The target was a Mor transcription activator domain-containing protein from Candidatus Epulonipiscium sp.

Target sequence, possibly a single domain of that protein: MLIKSCNADNLPEPYNLYAELIGVDKLYILSKELGGTAIYIPKTQYLLKEVMEAQLKKEFDGGNYKKLAQKYNVCEKTIRNWLKN

Starting minibinder sequence: SDEADTIRALINFIIDKMPEFQGDPELSKRFSAIAQEVLEELEAEIARLEAEEDEDDEDAKRELRELRRELRASEARIAELEAAAN

In silico complex, binder last:
């Protein structure tokens, strides 16, 4: 599409830095879908926490709270809290 | 505390996951980069909690010292797992 003829060097700061990070094609998609809004990009640990919680839900069999608590070295209450989400 | 449990869980999740990627170099690299970033964030979080704790709260001080020790040991363990992944 037309955006492929444009590269990061044609953009002023900070948009050229974003384009270098994710590519001009992805930056255009963000602009089209989210342009005009403010978005929060969480720190990596919170993204990993979401992945961990999804994995916990995948491993949960309806009753293995103690095994999961032992695996992650947390109390059983913490596992129960994460599975409620 | 909930913060300590979250930090501990993330550390153990990283350690548990790294061997699973040893057969896939591209996934291993990507996960290692994420792991390194998360470990740096967790160390900074421990430091913030240490700076904000009540000077008279000996239980909180002990918990944070233990958590920092766990983080350091886990960094060493993760480095070993990264070196073992080809």
């Amino acid at each position: 599409m037309l955006i492929k003829s444009c590269n990061a060097d044609n953009l002023p700061e900070p948009y050229n830095l974003y384009a270098e990070l994710i590519g001009v094609d992805k930056l255009y998609i963000l602009s089209k879908e989210l342009g005009g809004t403010a978005i929060y990009i969480p720190k990596t640990q919170y993204l990993l926490k979401e992945v961990m919680e999804a994995q916990l839900k995948k491993e949960f069999d309806g009753g293995n709270y103690k095994k999961l608590a032992q695996k992650y070295n947390v109390c059983e209450k913490t596992i129960r809290n994460w599975l409620k989400n | 505390s909930d913060e300590a449990d979250t930090i501990r869980a993330l550390i153990n999740f990283i350690i548990d996951k790294m061997p699973e990627f040893q057969g896939d170099p591209e996934l291993s690299k990507r996960f290692s980069a994420i792991a390194q970033e998360v470990l740096e964030e967790l160390e900074a979080e421990i430091a913030r909690l240490e700076a904000e704790e009540d000077e008279d709260d000996e239980d909180a001080k002990r918990e944070l010292r233990e958590l920092r020790r766990e983080l350091r040991a886990s960094e060493a363990r993760i480095a070993e797992l990264e070196a073992a992944a080809n």

All structures and binding changes described here were computed predictions, not measurements.

## Mutant 1

The mutant N12->Q + F13->Y was predicted to be far worse than the incumbent, the best design so far and here the starting one. Binder N12 had hydrogen-bonded to the backbone of target Y72, and F13, also on helix 1, had packed against target L48, V51, M52, Q55 and Y72. No reliable complex emerged. Tyrosine's hydroxyl may have suited this largely nonpolar patch poorly.

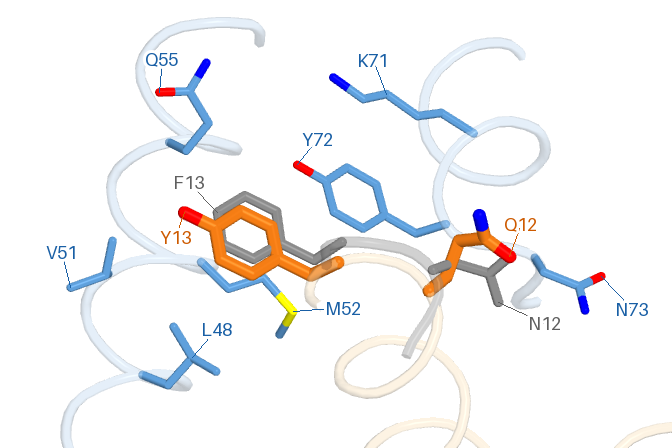
F13->Y and N12->Q near target L48, M52 and Y72, with old side chains in gray, new ones in orange and target residues in blue. Only one of the repeated predictions is pictured each time, with dashes for its possible hydrogen bonds; only those that persist from model to model count as bonds in the text.

## Mutant 2

Where N12->Q + E37->Y were made, predicted affinity climbed, and this mutant became the incumbent. Binder Q12 still packed against target Y72, without the backbone hydrogen bond. On helix 2, Y37 lay against target T44 as the glutamate had, perhaps offering a broader surface. Binder K17 gained a hydrogen bond to target Q55, while F13 lost contact with target Y72 and D16 lost its salt bridge to target K71. Neither edit could be credited alone, but the tolerance of Q12 pointed to F13->Y as the likelier problem in mutant 1.

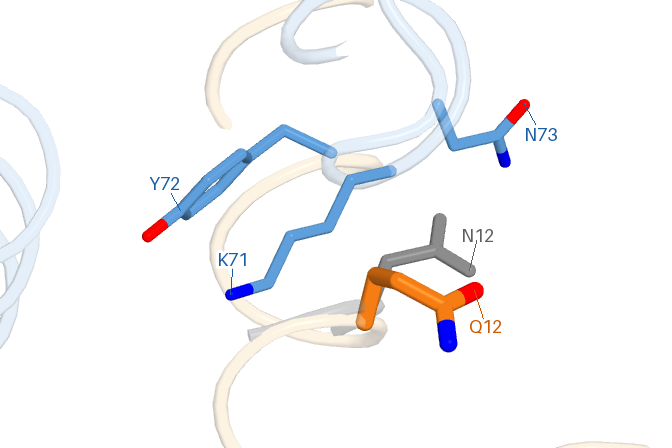
N12->Q beside target K71, Y72 and N73.

## Mutant 3

Following R8->G + F13->M + E41->L, the modelled complex was far less stable, with no dependable binding geometry. Binder R8 had rested on target N73. E41, on helix 2, had packed against target K43, T44 and Q45 and hydrogen-bonded to the latter two, including their backbone. Leucine cannot make those bonds, methionine lacks the flat ring of F13, and glycine can weaken a helix, so any of the edits may have contributed.

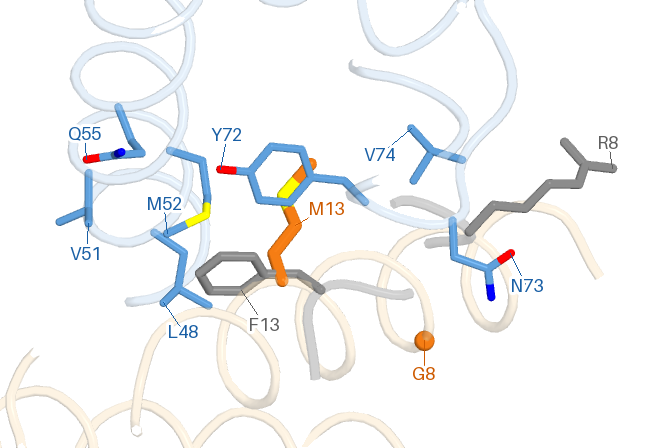
F13->M and R8->G near target L48, M52, Y72 and N73.

## Mutant 4

Carrying D16->I + I78->V, the binder was predicted to bind far less readily and could not be placed with confidence. Binder D16, on helix 1, had only grazed target K71, and I78, on helix 3, had made no lasting target contact. The contacts did not explain the loss, although shortening I78 might have disturbed the binder's own packing.

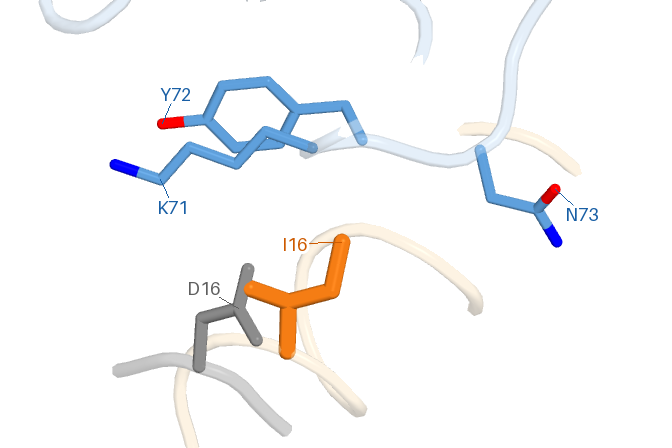
D16->I beside target K71, Y72 and N73.

## Mutant 5

Against the incumbent, F13->I + Y37->R was predicted to be far worse, and its position on the target was uncertain. A branched isoleucine probably could not cover target L48, V51, M52 and Q55 as the F13 ring had. Arginine also put a positive charge where binder Y37 had met target T44, next to target K43.

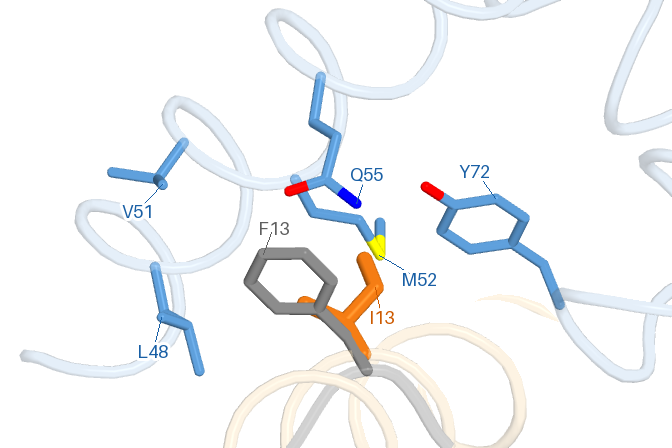
F13->I on the earlier design's pose, among target L48, V51, M52, Q55 and Y72.

## Mutant 6

With R8->K + A9->Y + L42->I, predicted affinity fell steeply and no trustworthy complex was obtained. Binder A9 had held its methyl group against target M52 and W82, where there was probably little room for tyrosine. The other edits were chemically milder, though both affected contacts: R8 with target N73, and L42 with target Q45.

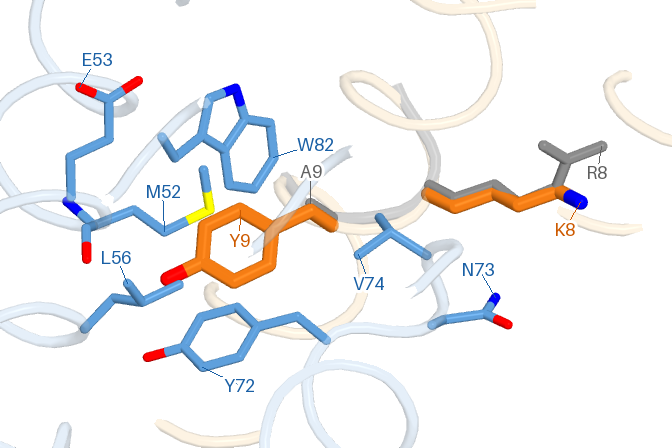
A9->Y and R8->K on the earlier design's pose, near target M52, N73 and W82.

## Mutant 7

After D5->Y + K17->S + I34->Q, the complex was computed to be much less stable and lacked a well-defined arrangement. Binder D5, early in helix 1, had packed against target V74 and T78 and hydrogen-bonded to T78 and the C75 backbone. A bulky tyrosine was unlikely to reproduce this short-range polar anchor. Serine was probably too short for the bond from K17 to target Q55, while I34 had merely brushed target T44.

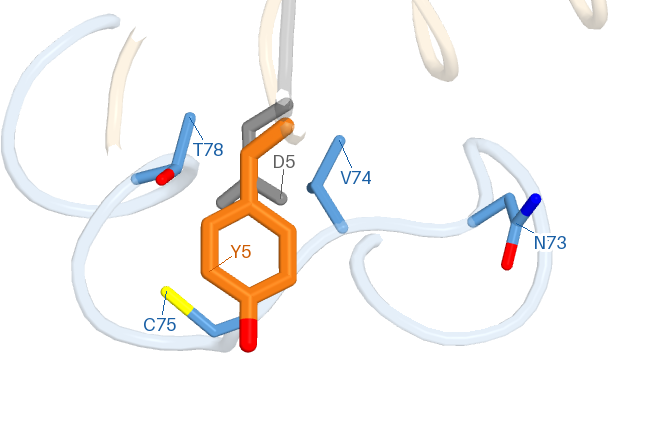
D5->Y on the earlier design's pose, beside target V74, C75 and T78.

## Mutant 8

The binder bearing K17->S + V38->Y was expected to engage the target far less readily, and no convincing placement was found. Binder V38, on helix 2, had nestled against target T44, Q45 and L48, and a large ring there may have pushed the helices apart. The accompanying removal of K17, the partner of target Q55, left the cause unresolved.

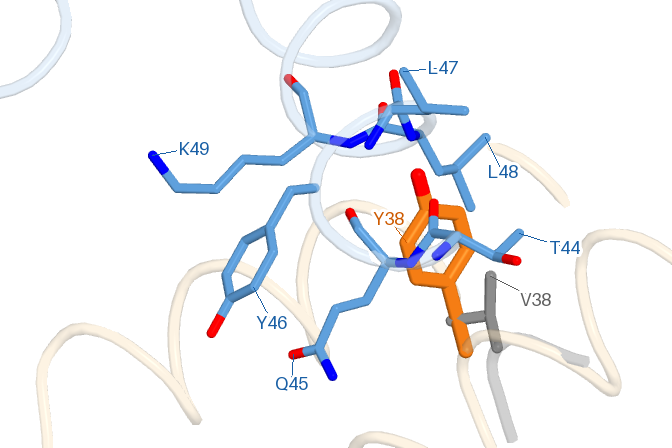
V38->Y on the earlier design's pose, near target T44, Q45 and L48.

## Mutant 9

The mutant R8->K + V38->Y + E41->L compared very poorly with the incumbent in prediction, yielding no reliable complex. Binder V38 and E41 had both met target T44 and Q45, so this mutant plausibly crowded that site while removing its hydrogen bonds. R8->K, beside target N73, kept its charge and seemed the mildest edit.

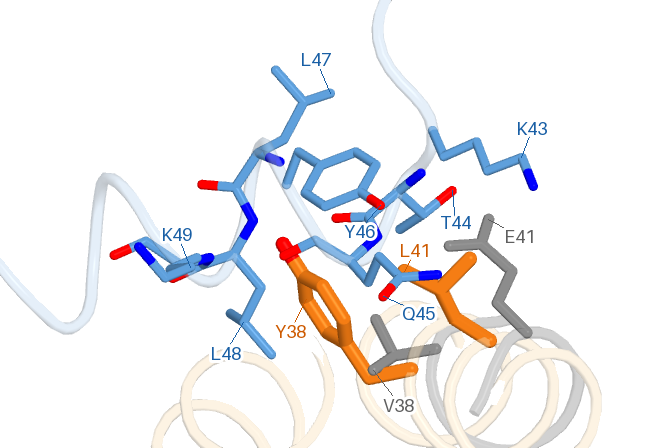
V38->Y and E41->L on the earlier design's pose, near target K43, T44, Q45 and L48.

## Mutant 10

Where R8->Y + A9->R + F31->E were introduced, predicted affinity dropped sharply and the binding mode was unresolved. Arginine brought bulk and charge to the place where binder A9 had met target M52 and W82, and tyrosine replaced the R8 contact with target N73. F31, on helix 2, had only skimmed target L48, but a carboxylate would be a poor neighbor for leucine.

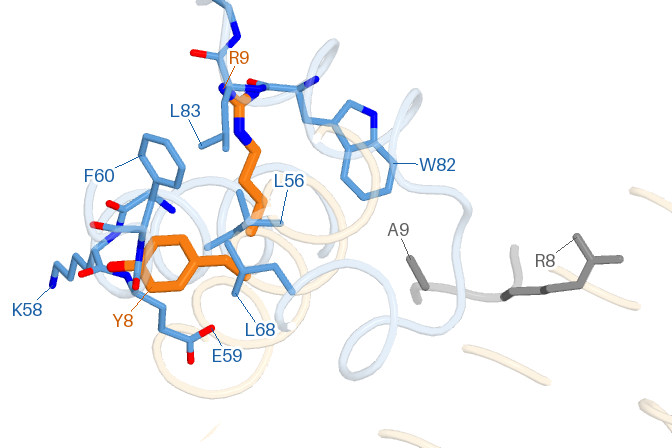
A9->R and R8->Y on the earlier design's pose, with target L56, F60 and W82 among the residues drawn.

## Mutant 11

Following Y37->K + V38->L, the modelled complex was far less stable, with no dependable orientation. Leucine kept binder position 38 nonpolar but may have been too long for the space against target T44, Q45 and L48. Lysine, like arginine earlier, replaced the ring on target T44 with a positive charge, again alongside another edit.

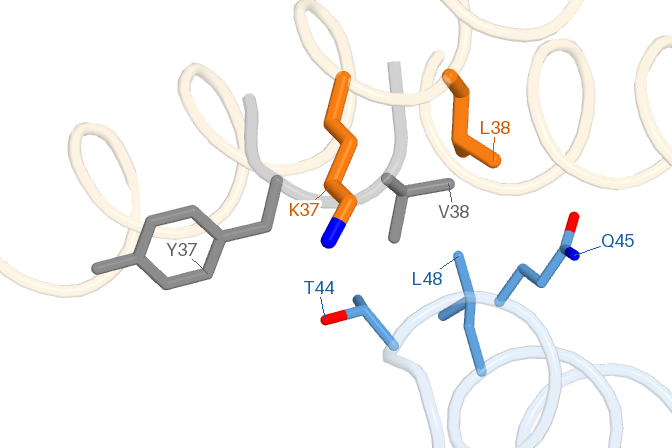
V38->L and Y37->K facing target T44, Q45 and L48.

## Mutant 12

With R8->Q + F13->G + I34->W, the binder was predicted to bind much less readily and had no credible placement. Glycine removed the whole side chain that had covered target L48, V51, M52 and Q55, the likeliest cause. Changes at binder R8, against target N73, and I34, marginally against target T44, may have added to the loss.

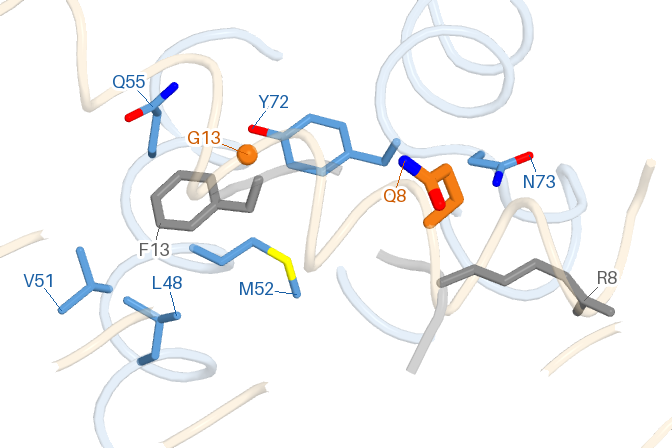
F13->G and R8->Q on the earlier design's pose, near target L48, M52, Q55 and N73.

## Mutant 13

Relative to the incumbent, D5->Y + T6->Y was computed to be far worse, and no reliable complex formed. Large rings replaced small polar side chains early in helix 1, where binder D5 had bonded to target C75 and T78, and T6 had packed against target K49. Lost hydrogen bonds and crowding were both plausible causes.

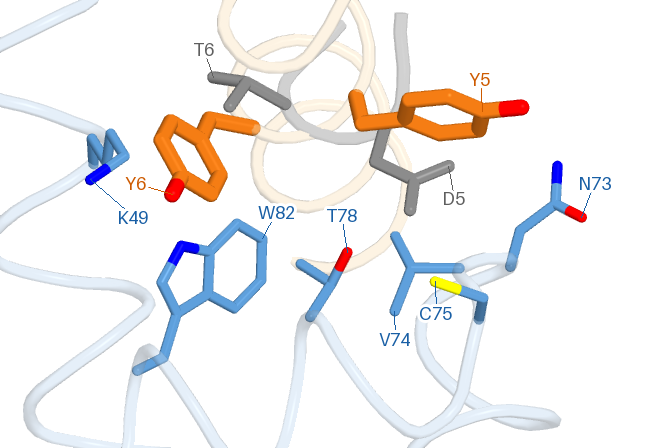
D5->Y and T6->Y on the earlier design's pose, near target K49, C75 and T78.

## Mutant 14

Where R48->E + S74->G + E75->K were made, predicted affinity rose, and all three edits passed into the new incumbent. Binder R48, on helix 2, had lain close to the like-charged target K43. Glutamate made no persistent contact but presumably relieved that repulsion, and binder E45 gained a hydrogen bond to target Q45. Binder positions 74 and 75, on helix 3, had no steady target contact before or after, and their contribution was not isolated.

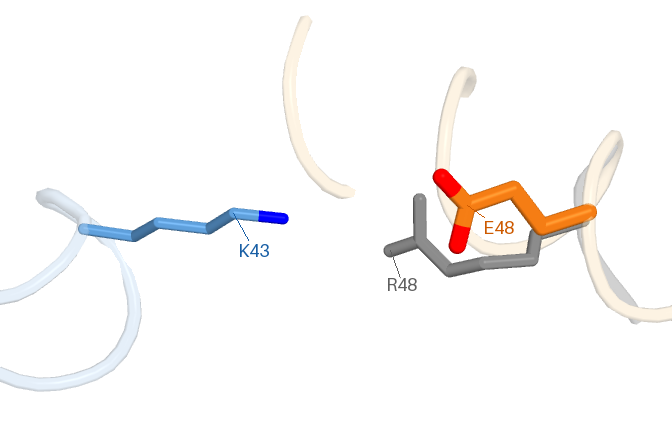
Binder R48->E near target K43.

## Mutant 15

Following T6->Y + I14->L, the complex was predicted to be far less stable, and the incumbent was retained. Binder Y6 kept the contact with target K49, added packing on target Y46 and hydrogen-bonded to target Q45. However, L14 only grazed target L48, against which I14 had packed. Binder F13 also lost target L48, L10 lost target K49, and E41 lost its bond to the target T44 backbone. The new contacts appeared to come at the expense of the central fit.

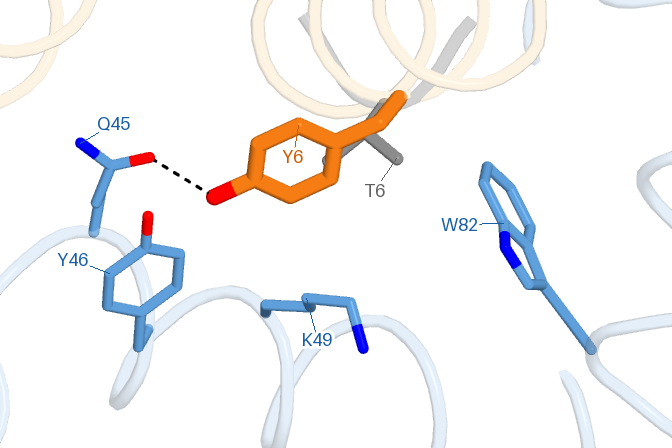
T6->Y near target Q45, Y46, K49 and W82.

## Mutant 16

Carrying D5->F + A9->V, the binder was expected to bind far less readily, and its placement was uncertain. Phenylalanine could not supply the hydrogen bonds from binder D5 to target C75 and T78. Even valine may have been too large where A9 had met target M52, Y72 and W82.

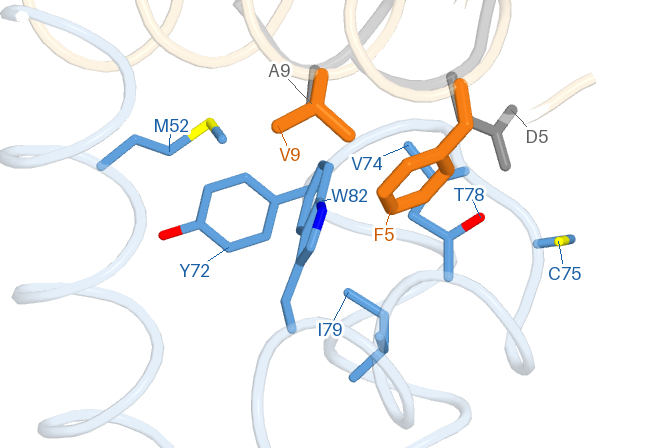
D5->F and A9->V on the earlier design's pose, near target M52, C75, T78 and W82.

## Mutant 17

The mutant A9->G + D16->I + P19->E was predicted to be better than the incumbent and replaced it. Binder G9 only lightly touched target M52, Y72, V74 and W82, whereas I16 packed against target K71, probably along its aliphatic stem. Position 19 had no steady target contact as either residue. Binder Q12 gained packing on target N73 as R8 lost it, and F31 settled against target L48. Glycine may have allowed a closer approach, though no edit was isolated. The tolerance of I16 here cast suspicion on I78->V in mutant 4.

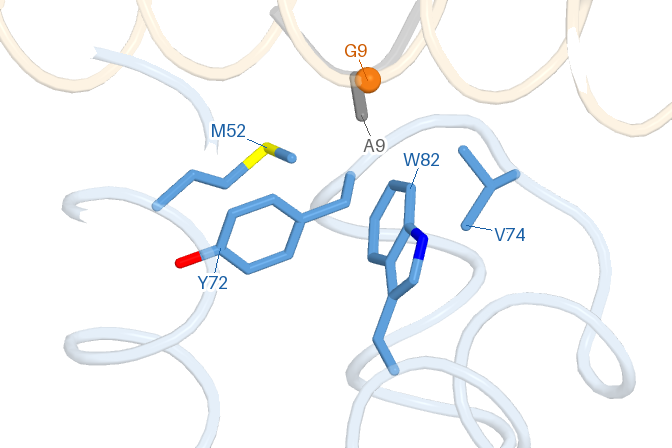
A9->G facing target M52, Y72, V74 and W82.

## Final design and target preferences

Mutant 17 was the best design overall, with a confidently modelled interface and far better predicted binding than the start. It carried A9->G + N12->Q + D16->I + P19->E + E37->Y + R48->E + S74->G + E75->K.

Final sequence: SDEADTIRGLIQFIIIKMEEFQGDPELSKRFSAIAQYVLEELEAEIAELEAEEDEDDEDAKRELRELRRELRAGKARIAELEAAAN

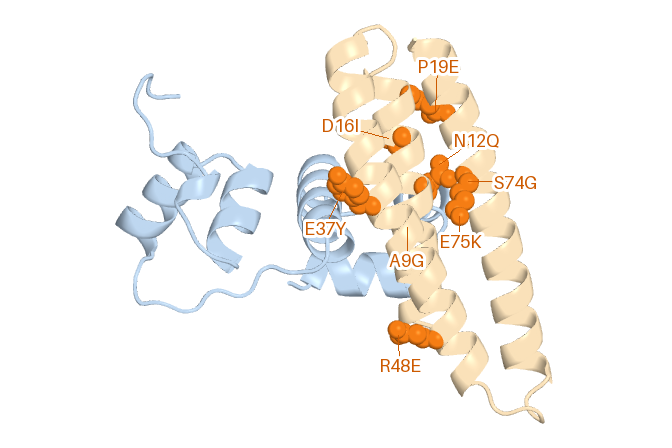
The whole final complex, with the target pale blue, the binder pale orange and side chains that differ from the start as orange spheres.

Every mutant combined edits, so preferences at single positions remained inferences. The predictions favored a nonpolar center around target L48 and M52, built from binder L10, F13, I14, F31 and V38, with phenylalanine at 13 and a compact valine at 38. Flanking it were carboxylate anchors: binder D5 bonded to target C75 and T78, and binder E41 to target T44 and Q45, supported by binder E45. Binder position 9 suited alanine or glycine. At the edges, the favored design placed T6 on target K49, Q12 on target Y72 and N73, I16 on target K71, Y37 on target T44 and L42 on target Q45.

The predictions argued against replacing F13, adding bulk at binder positions 6, 9 or 38, exchanging either anchor for a hydrophobic or aromatic residue, and placing positive charge near target K43.